The target was a DUF2757 family protein from Rhodococcus.

Target sequence: MSDNSYKLCHRCATAITNDDYSAFDFDNAEKAKEKAIDFVEKAGLIVIDVDETELRGSCDACGEDFDGPGHTAEPQ

Starting minibinder sequence: MSEEAKEVHRLYQSERKKSMMKVEEELAKKGLEFTEEIKKEVNKELVKEMEKYIKKNYPNSPDVYKVLDFIIKRN

Folding the sequences together gives this model.
């Protein structure tokens, strides 16, 4: 992964920003939730770009593949 | 995203940490559990304060209002 940026799906971007992982519970995505929480614990403070951009690949937080609107982020 | 918007995003995360730590400490003194319901109420109050702060300090900054919308999960 790049030292200067992360690629996040929308679910992770909103969950990390708000410290609210309930969307994972509604999706029955416990493994993705665990990965996202572990990511935040290791990465620390990050700044997430709230503008959506078209991204493709694996979410750096939860590990799930996605193709569509997502968010870039950078460490503080 | 503008530097103003990045700063507001960082401020929100910092203030949320402070608020959560303060409430957790107060609950521990009373022997009360820090439930998810309480966390949601703390965050709801913080969002109200952030909206007031943004309206006062960044009244003409569309990028900052985008951060506010993202915080309230309007996407």
């Amino acid at each position: 992964m790049s030292d200067n940026s992360y690629k996040l799906c929308h679910r992770c971007a909103t969950a990390i920003t708000n410290d609210d992982y309930s969307a994972f519970d509604f999706d029955n995505a416990e493994k993705a939730k665990e990965k996202a929480i572990d990511f935040v614990e290791k990465a620390g403070l990050i700044v997430i770009d709230v503008d959506e951009t078209e991204l493709r690949g694996s979410c750096d937080a939860c590990g799930e593949d996605f193709d569509g609107p997502g968010h870039t982020a950078e460490p503080q | 995203m503008s530097e103003e918007a990045k700063e507001v995003h960082r401020l929100y995360q910092s203030e949320r940490k402070k608020s959560m730590m303060k409430v957790e400490e107060e609950l521990a003194k009373k022997g009360l559990e820090f439930t998810e319901e309480i966390k949601k109420e703390v965050n709801k109050e913080l969002v109200k304060e952030m909206e007031k702060y943004i309206k006062k300090n960044y009244p003409n900054s569309p990028d900052v209002y985008k951060v506010l919308d993202f915080i309230i999960k309007r996407n």

The structures and changes in binding described here were all predicted, and none was measured.

Step 1 changed S to E at position 14, in the binder's first helix, and N to R at position 43, in its second. Predicted binding became much stronger, and this variant became the working design. N43 had only grazed target N18, whereas R43 hydrogen-bonded to the backbone of target N18 and D19 and lay against D20 in a salt bridge. E14 brushed target L45 and Q76, where serine had made no steady contact. A long, positive side chain reaching an acidic loop seemed the likelier source of the gain, though this step did not separate the two substitutions.

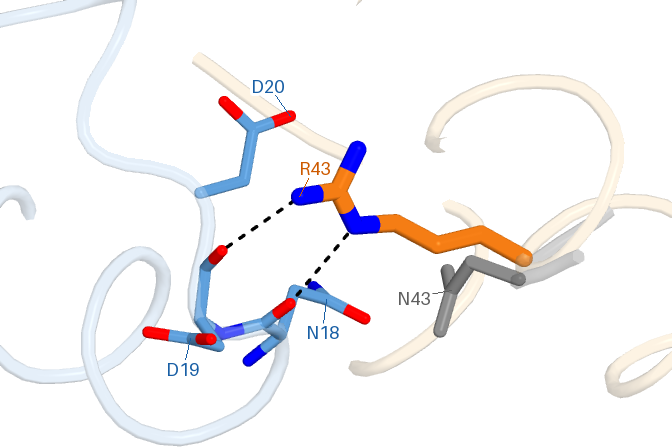
N to R at position 43 beside target N18, D19 and D20, with the old side chain gray, the new one orange and target residues blue. Each close-up shows one of several predicted models, with close polar atoms joined by dashes; the text follows the consensus of the predictions, so the two can differ.

Step 2 changed F to R at position 70, in the third helix, and predicted binding was far weaker. The phenylalanine ring had rested against target A13, T14, T17, V50 and H71. With arginine, the binder could not be placed reliably, so there were no new contacts to read. Presumably a flexible, charged group was a poor match for a patch lined largely by methyl groups.

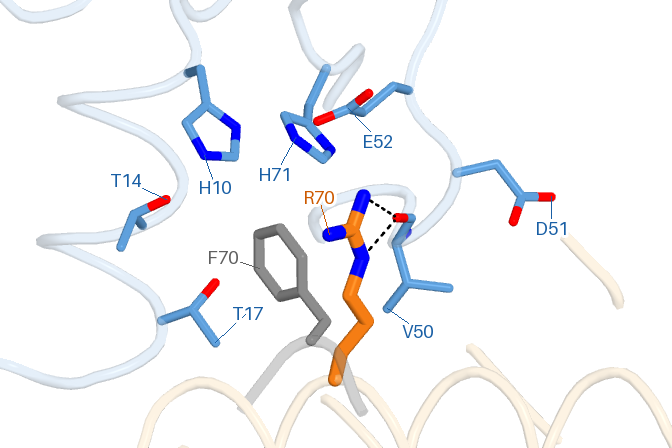
F to R at position 70, with target residues including T14, T17, V50 and H71.

In step 3, K to V at position 6, in the first helix, greatly weakened predicted binding. Lysine had done two jobs, lying along target V47 and pairing its charge with target E74. Valine kept the V47 contact but could not form the salt bridge, and binder M1 also lost touch with target I48. Hydrophobic contact alone was apparently not enough here.

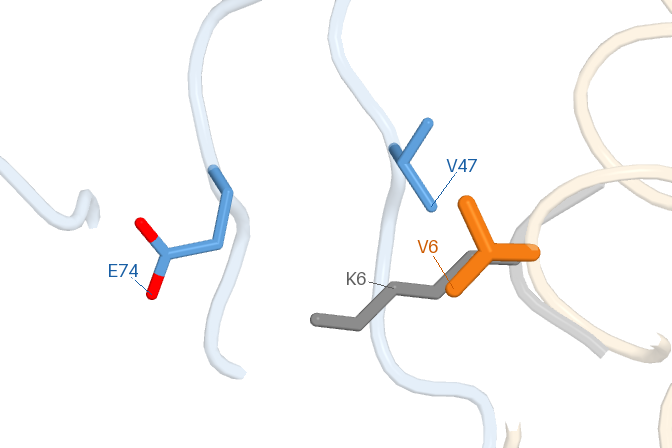
K to V at position 6, with target V47 and E74.

Step 4 combined R to K at position 10, in the first helix, with R to N at position 43. The pair gave much weaker predicted binding. R10 had touched target L45 and V47 and hydrogen-bonded to Q76, while lysine kept only L45. Asparagine at 43 gave up the backbone hydrogen bonds and the salt bridge to target D20. This agreed with a role for R43 in step 1, although either loss could have contributed.

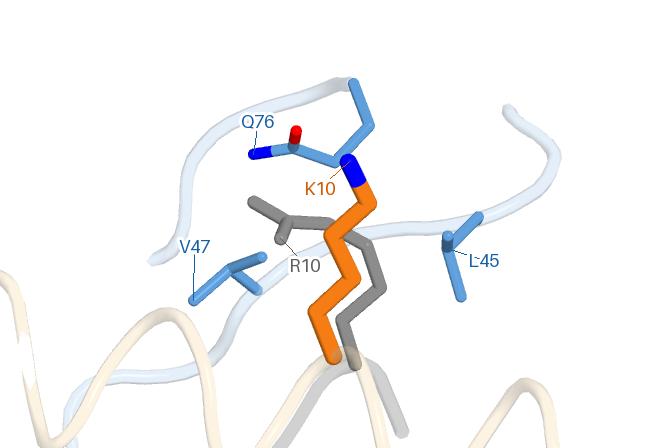
R to K at position 10, with target L45, V47 and Q76.

Step 5 made two substitutions in the third helix, F to L at position 70 and R to W at position 74. Predicted binding came out far weaker, with no dependable model of the complex. Leucine was hydrophobic but lacked the broad, flat face of phenylalanine, and tryptophan could not replace the salt bridge from R74 to target D20. Both were plausible costs, and they could not be told apart.

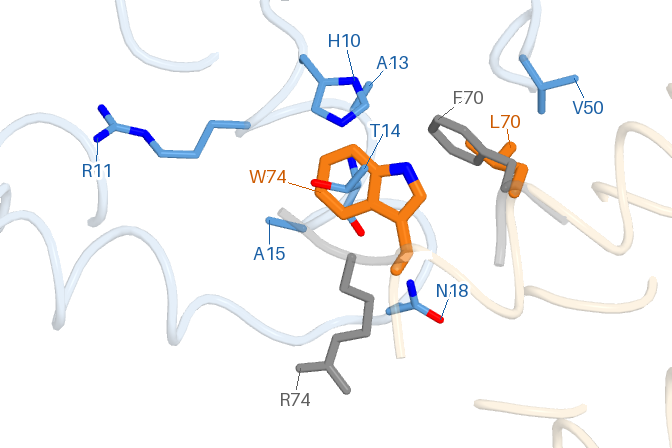
F to L at position 70 and R to W at position 74, laid onto the earlier design's pose near target A13, T14, N18 and V50.

Step 6 tried F to N at position 70 alone. Binding was predicted to be much weaker, and the binder's placement was uncertain. A small polar amide probably could not cover the surface between the target's helix and V50 as the ring had.

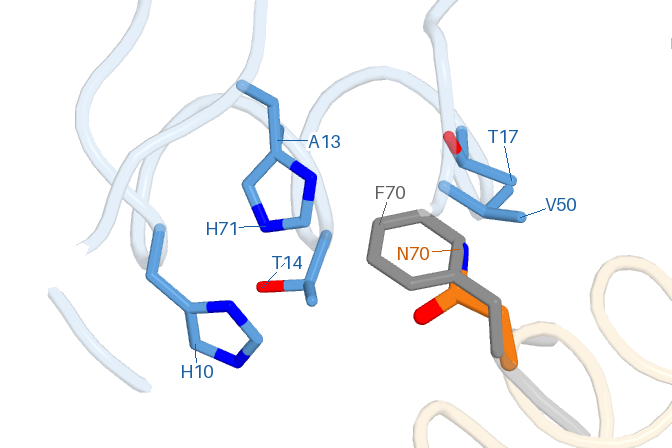
F to N at position 70, laid onto the earlier design's pose near target A13, T14, T17, V50 and H71.

Step 7, K to A at position 66 in the third helix, left predicted binding essentially unchanged. The salt bridge to target D51 disappeared, and alanine only skimmed target V50. That charge pair therefore seemed to add little on balance, as is common when water competes for both partners. The working design kept its lysine.

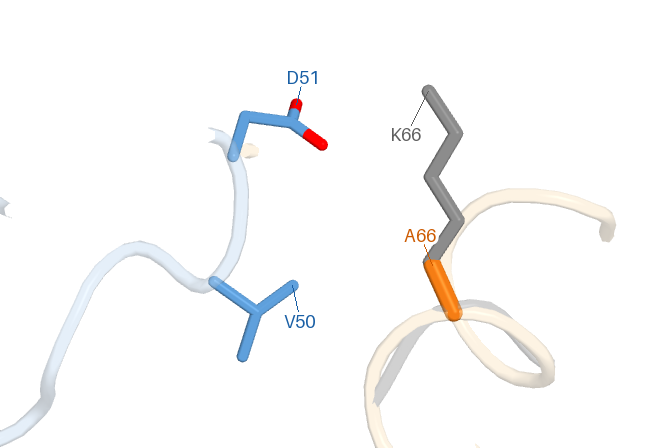
K to A at position 66, with target V50 and D51.

Step 8 paired E to F at position 14 with F to Y at position 70, and predicted binding weakened sharply. No trustworthy arrangement of the complex emerged. E14 had made only glancing contact with target L45 and Q76, so suspicion fell more on position 70, where tyrosine's hydroxyl might have been hard to accommodate. The new ring at 14 could not be cleared, however.

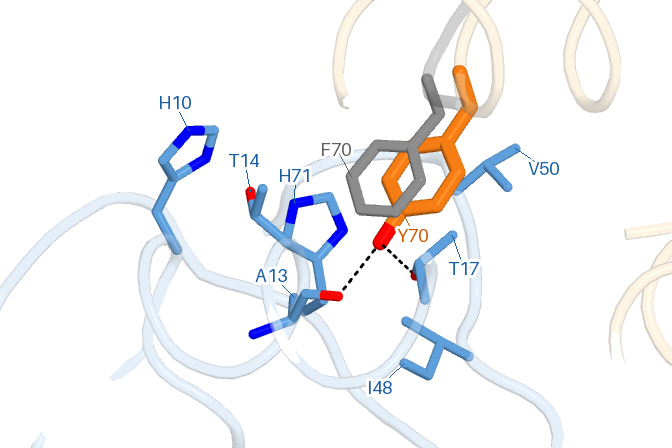
F to Y at position 70, with target residues including A13, T14, T17, I48 and V50.

Step 9 changed K to H at position 66 and R to N at position 74. Predicted binding was stronger, and both substitutions entered the working design. H66 made a hydrogen bond to target D51 in place of the salt bridge. N74 gave up the charge pair with target D20, settling against target T14 and making a backbone hydrogen bond with N18. Meanwhile binder R43 exchanged its hydrogen bonds to the target backbone for packing against N18. Since position 66 had tolerated alanine, the new fit at 74 was an attractive explanation, but it was never tested alone.

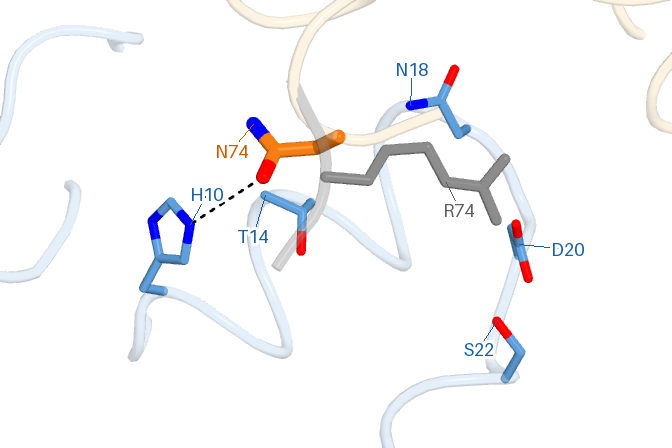
R to N at position 74, with target residues including T14, N18 and D20.

With step 10, Y to D at position 12 in the first helix, predicted binding became much weaker. Tyrosine had covered target T17 and N18 and hydrogen-bonded to N18, whereas aspartate scarcely reached T17. Binder H9 also lost its hydrogen bond to target T17. Although R43 regained its bonds to the target backbone, these apparently could not make up for a large ring with a polar tip.

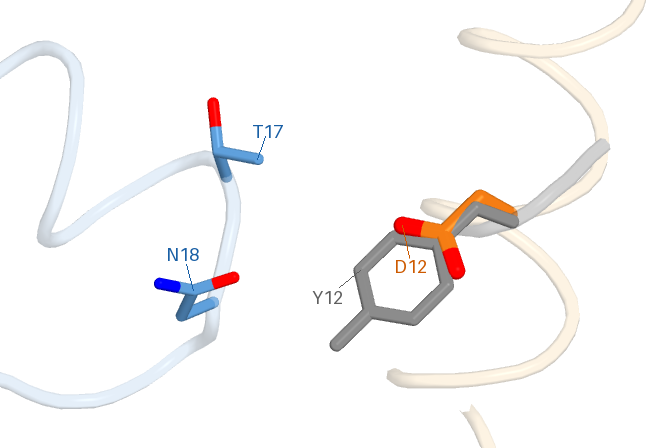
Y to D at position 12, with target T17 and N18.

Step 11 introduced E to N at position 14 and N to P at position 74. The result was far weaker predicted binding. E14 had by now been resting on target L45, which asparagine hardly touched. Proline still met target T14, but the backbone hydrogen bonds between target N18 and binder positions 74 and 71 were gone. Proline, with its constrained backbone and no amide hydrogen, may have distorted the end of the helix, though the change at 14 could have shared the blame.

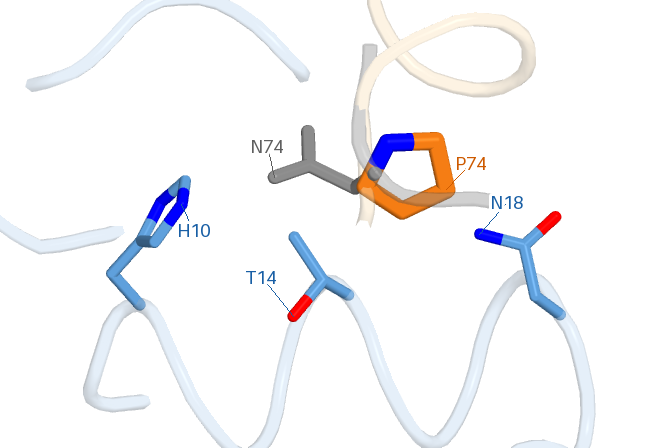
N to P at position 74, with target H10, T14 and N18.

In step 12, H to Q at position 9, in the first helix, came with H to K at position 66. Together they made predicted binding much weaker. Glutamine preserved the packing against target V47 and I48 but hydrogen-bonded to the I48 backbone instead of T17. K66 restored the salt bridge to target D51. Because lysine had served in earlier working designs, the likelier cost was the loss of H9's link between the target's helix and strand.

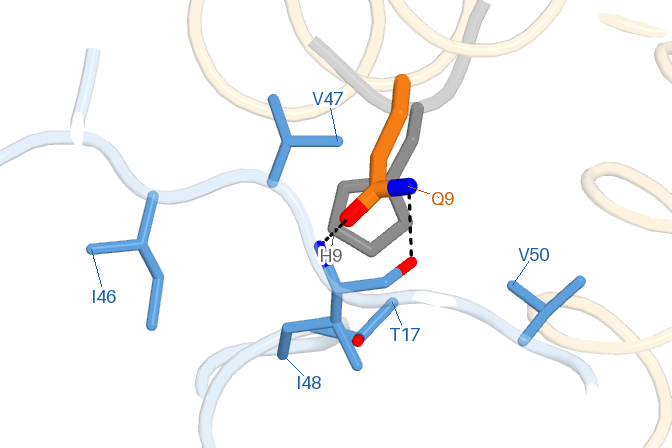
H to Q at position 9, with target residues including T17, V47 and I48.

Step 13 changed H to L at position 9 and R to K at position 16, both in the first helix. Predicted binding was again far weaker, and the model settled on no reliable binding mode. Leucine had no side-chain group to bond with target T17. R16 had bonded to the backbone of target T17 while lying across N18 and D19, a role that lysine's smaller head might have filled poorly.

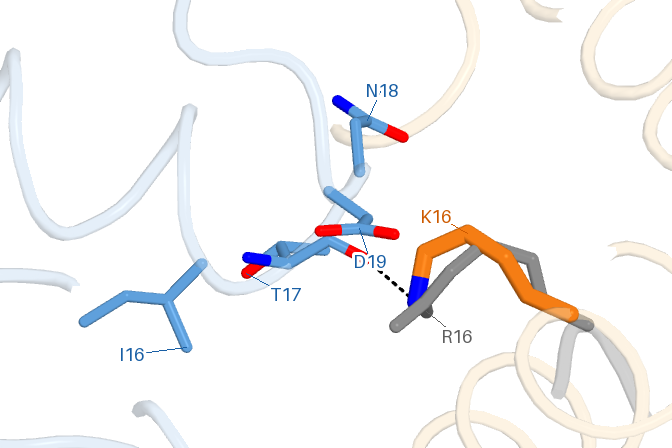
R to K at position 16, with target I16, T17, N18 and D19.

Step 14 changed V to A at position 64, in the third helix. This strengthened predicted binding, and alanine was carried forward in the working design. Neither residue made steady contact with the target. Elsewhere, binder M1 picked up target V47 and binder R43 recovered its bond to the backbone of target N18, while binder K6 lost its packing against target E74 but kept the salt bridge. These small shifts did not clearly explain the gain.

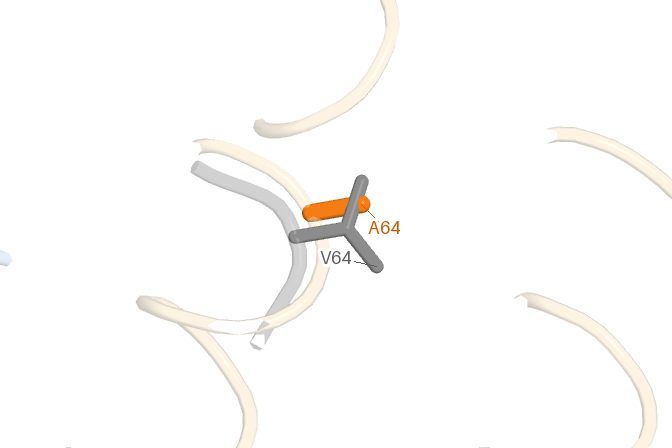
V to A at position 64, with no target residue close enough to be drawn.

Step 15 brought H to R at position 9 together with I to T at position 71, in the third helix. Much weaker predicted binding followed, and the complex was too uncertain to interpret. I71 had only lightly touched target T17 and N18, whereas H9 had fitted between target T17, V47 and I48. Arginine may have been too long for that space, or threonine may have unsettled the binder's own helix.

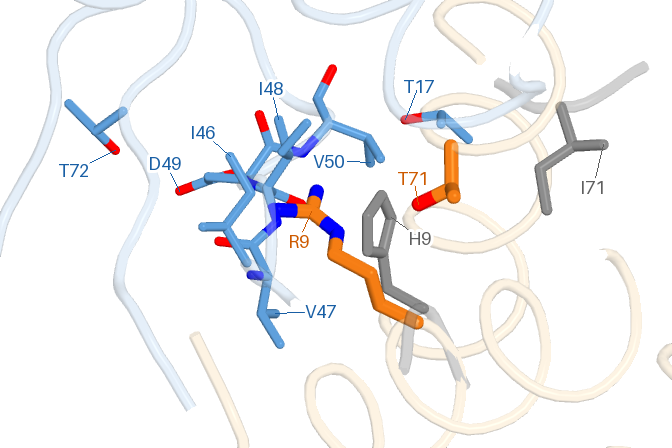
H to R at position 9 and I to T at position 71, laid onto the earlier design's pose near target T17, V47 and I48.

Step 16 changed K to Y at position 6 and R to K at position 43, leaving predicted binding far weaker. Tyrosine retained contact with target V47 but, like valine, offered no charge to target E74. K43 kept the bond to the backbone of target N18 yet lost the packing there and the salt bridge to D20. Losing both charge pairs probably mattered, in unknown proportions.

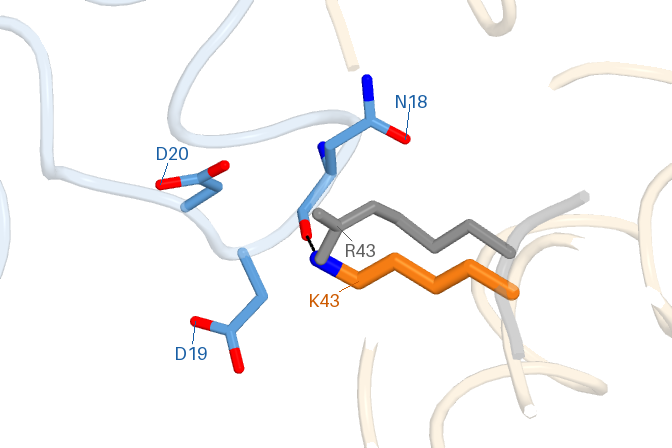
R to K at position 43, with target N18, D19 and D20.

The best design of the series was the one from step 14, with much stronger predicted binding than the start. It carried S to E at position 14, N to R at position 43, V to A at position 64, K to H at position 66 and R to N at position 74.

Final sequence: MSEEAKEVHRLYQEERKKSMMKVEEELAKKGLEFTEEIKKEVRKELVKEMEKYIKKNYPNSPDAYHVLDFIIKNN

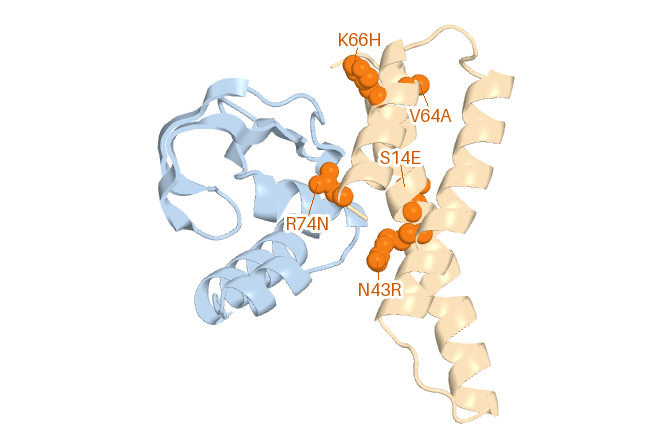
The whole final complex, with the target pale blue, the binder pale orange and side chains that differ from the start as orange spheres.

Overall, the predictions favored a binder that spanned the target's helix around T14, T17 and N18 and its strand around V47 and I48. They favored phenylalanine at binder position 70 to cover the largely nonpolar patch, and tyrosine at 12 to combine packing with a hydrogen bond. Histidine at 9 appeared to link helix and strand, although it was only ever replaced alongside another residue. Around these, the preferred designs had long positive side chains: lysine at 6 for target E74, arginine at 43 for target D20, and arginines at 10 and 16 that both packed and hydrogen-bonded. The evidence for the arginines likewise came from paired substitutions.

Positive charge was dispensable at 66 and 74, where histidine and asparagine were favored as a pair, and alanine was preferred to valine at 64 for no evident interface reason. The predictions argued most directly against arginine or asparagine at 70, aspartate at 12 and valine at 6. With less certainty, they also disfavored leucine or tyrosine at 70, proline at 74, and lysine as a stand-in for the interface arginines.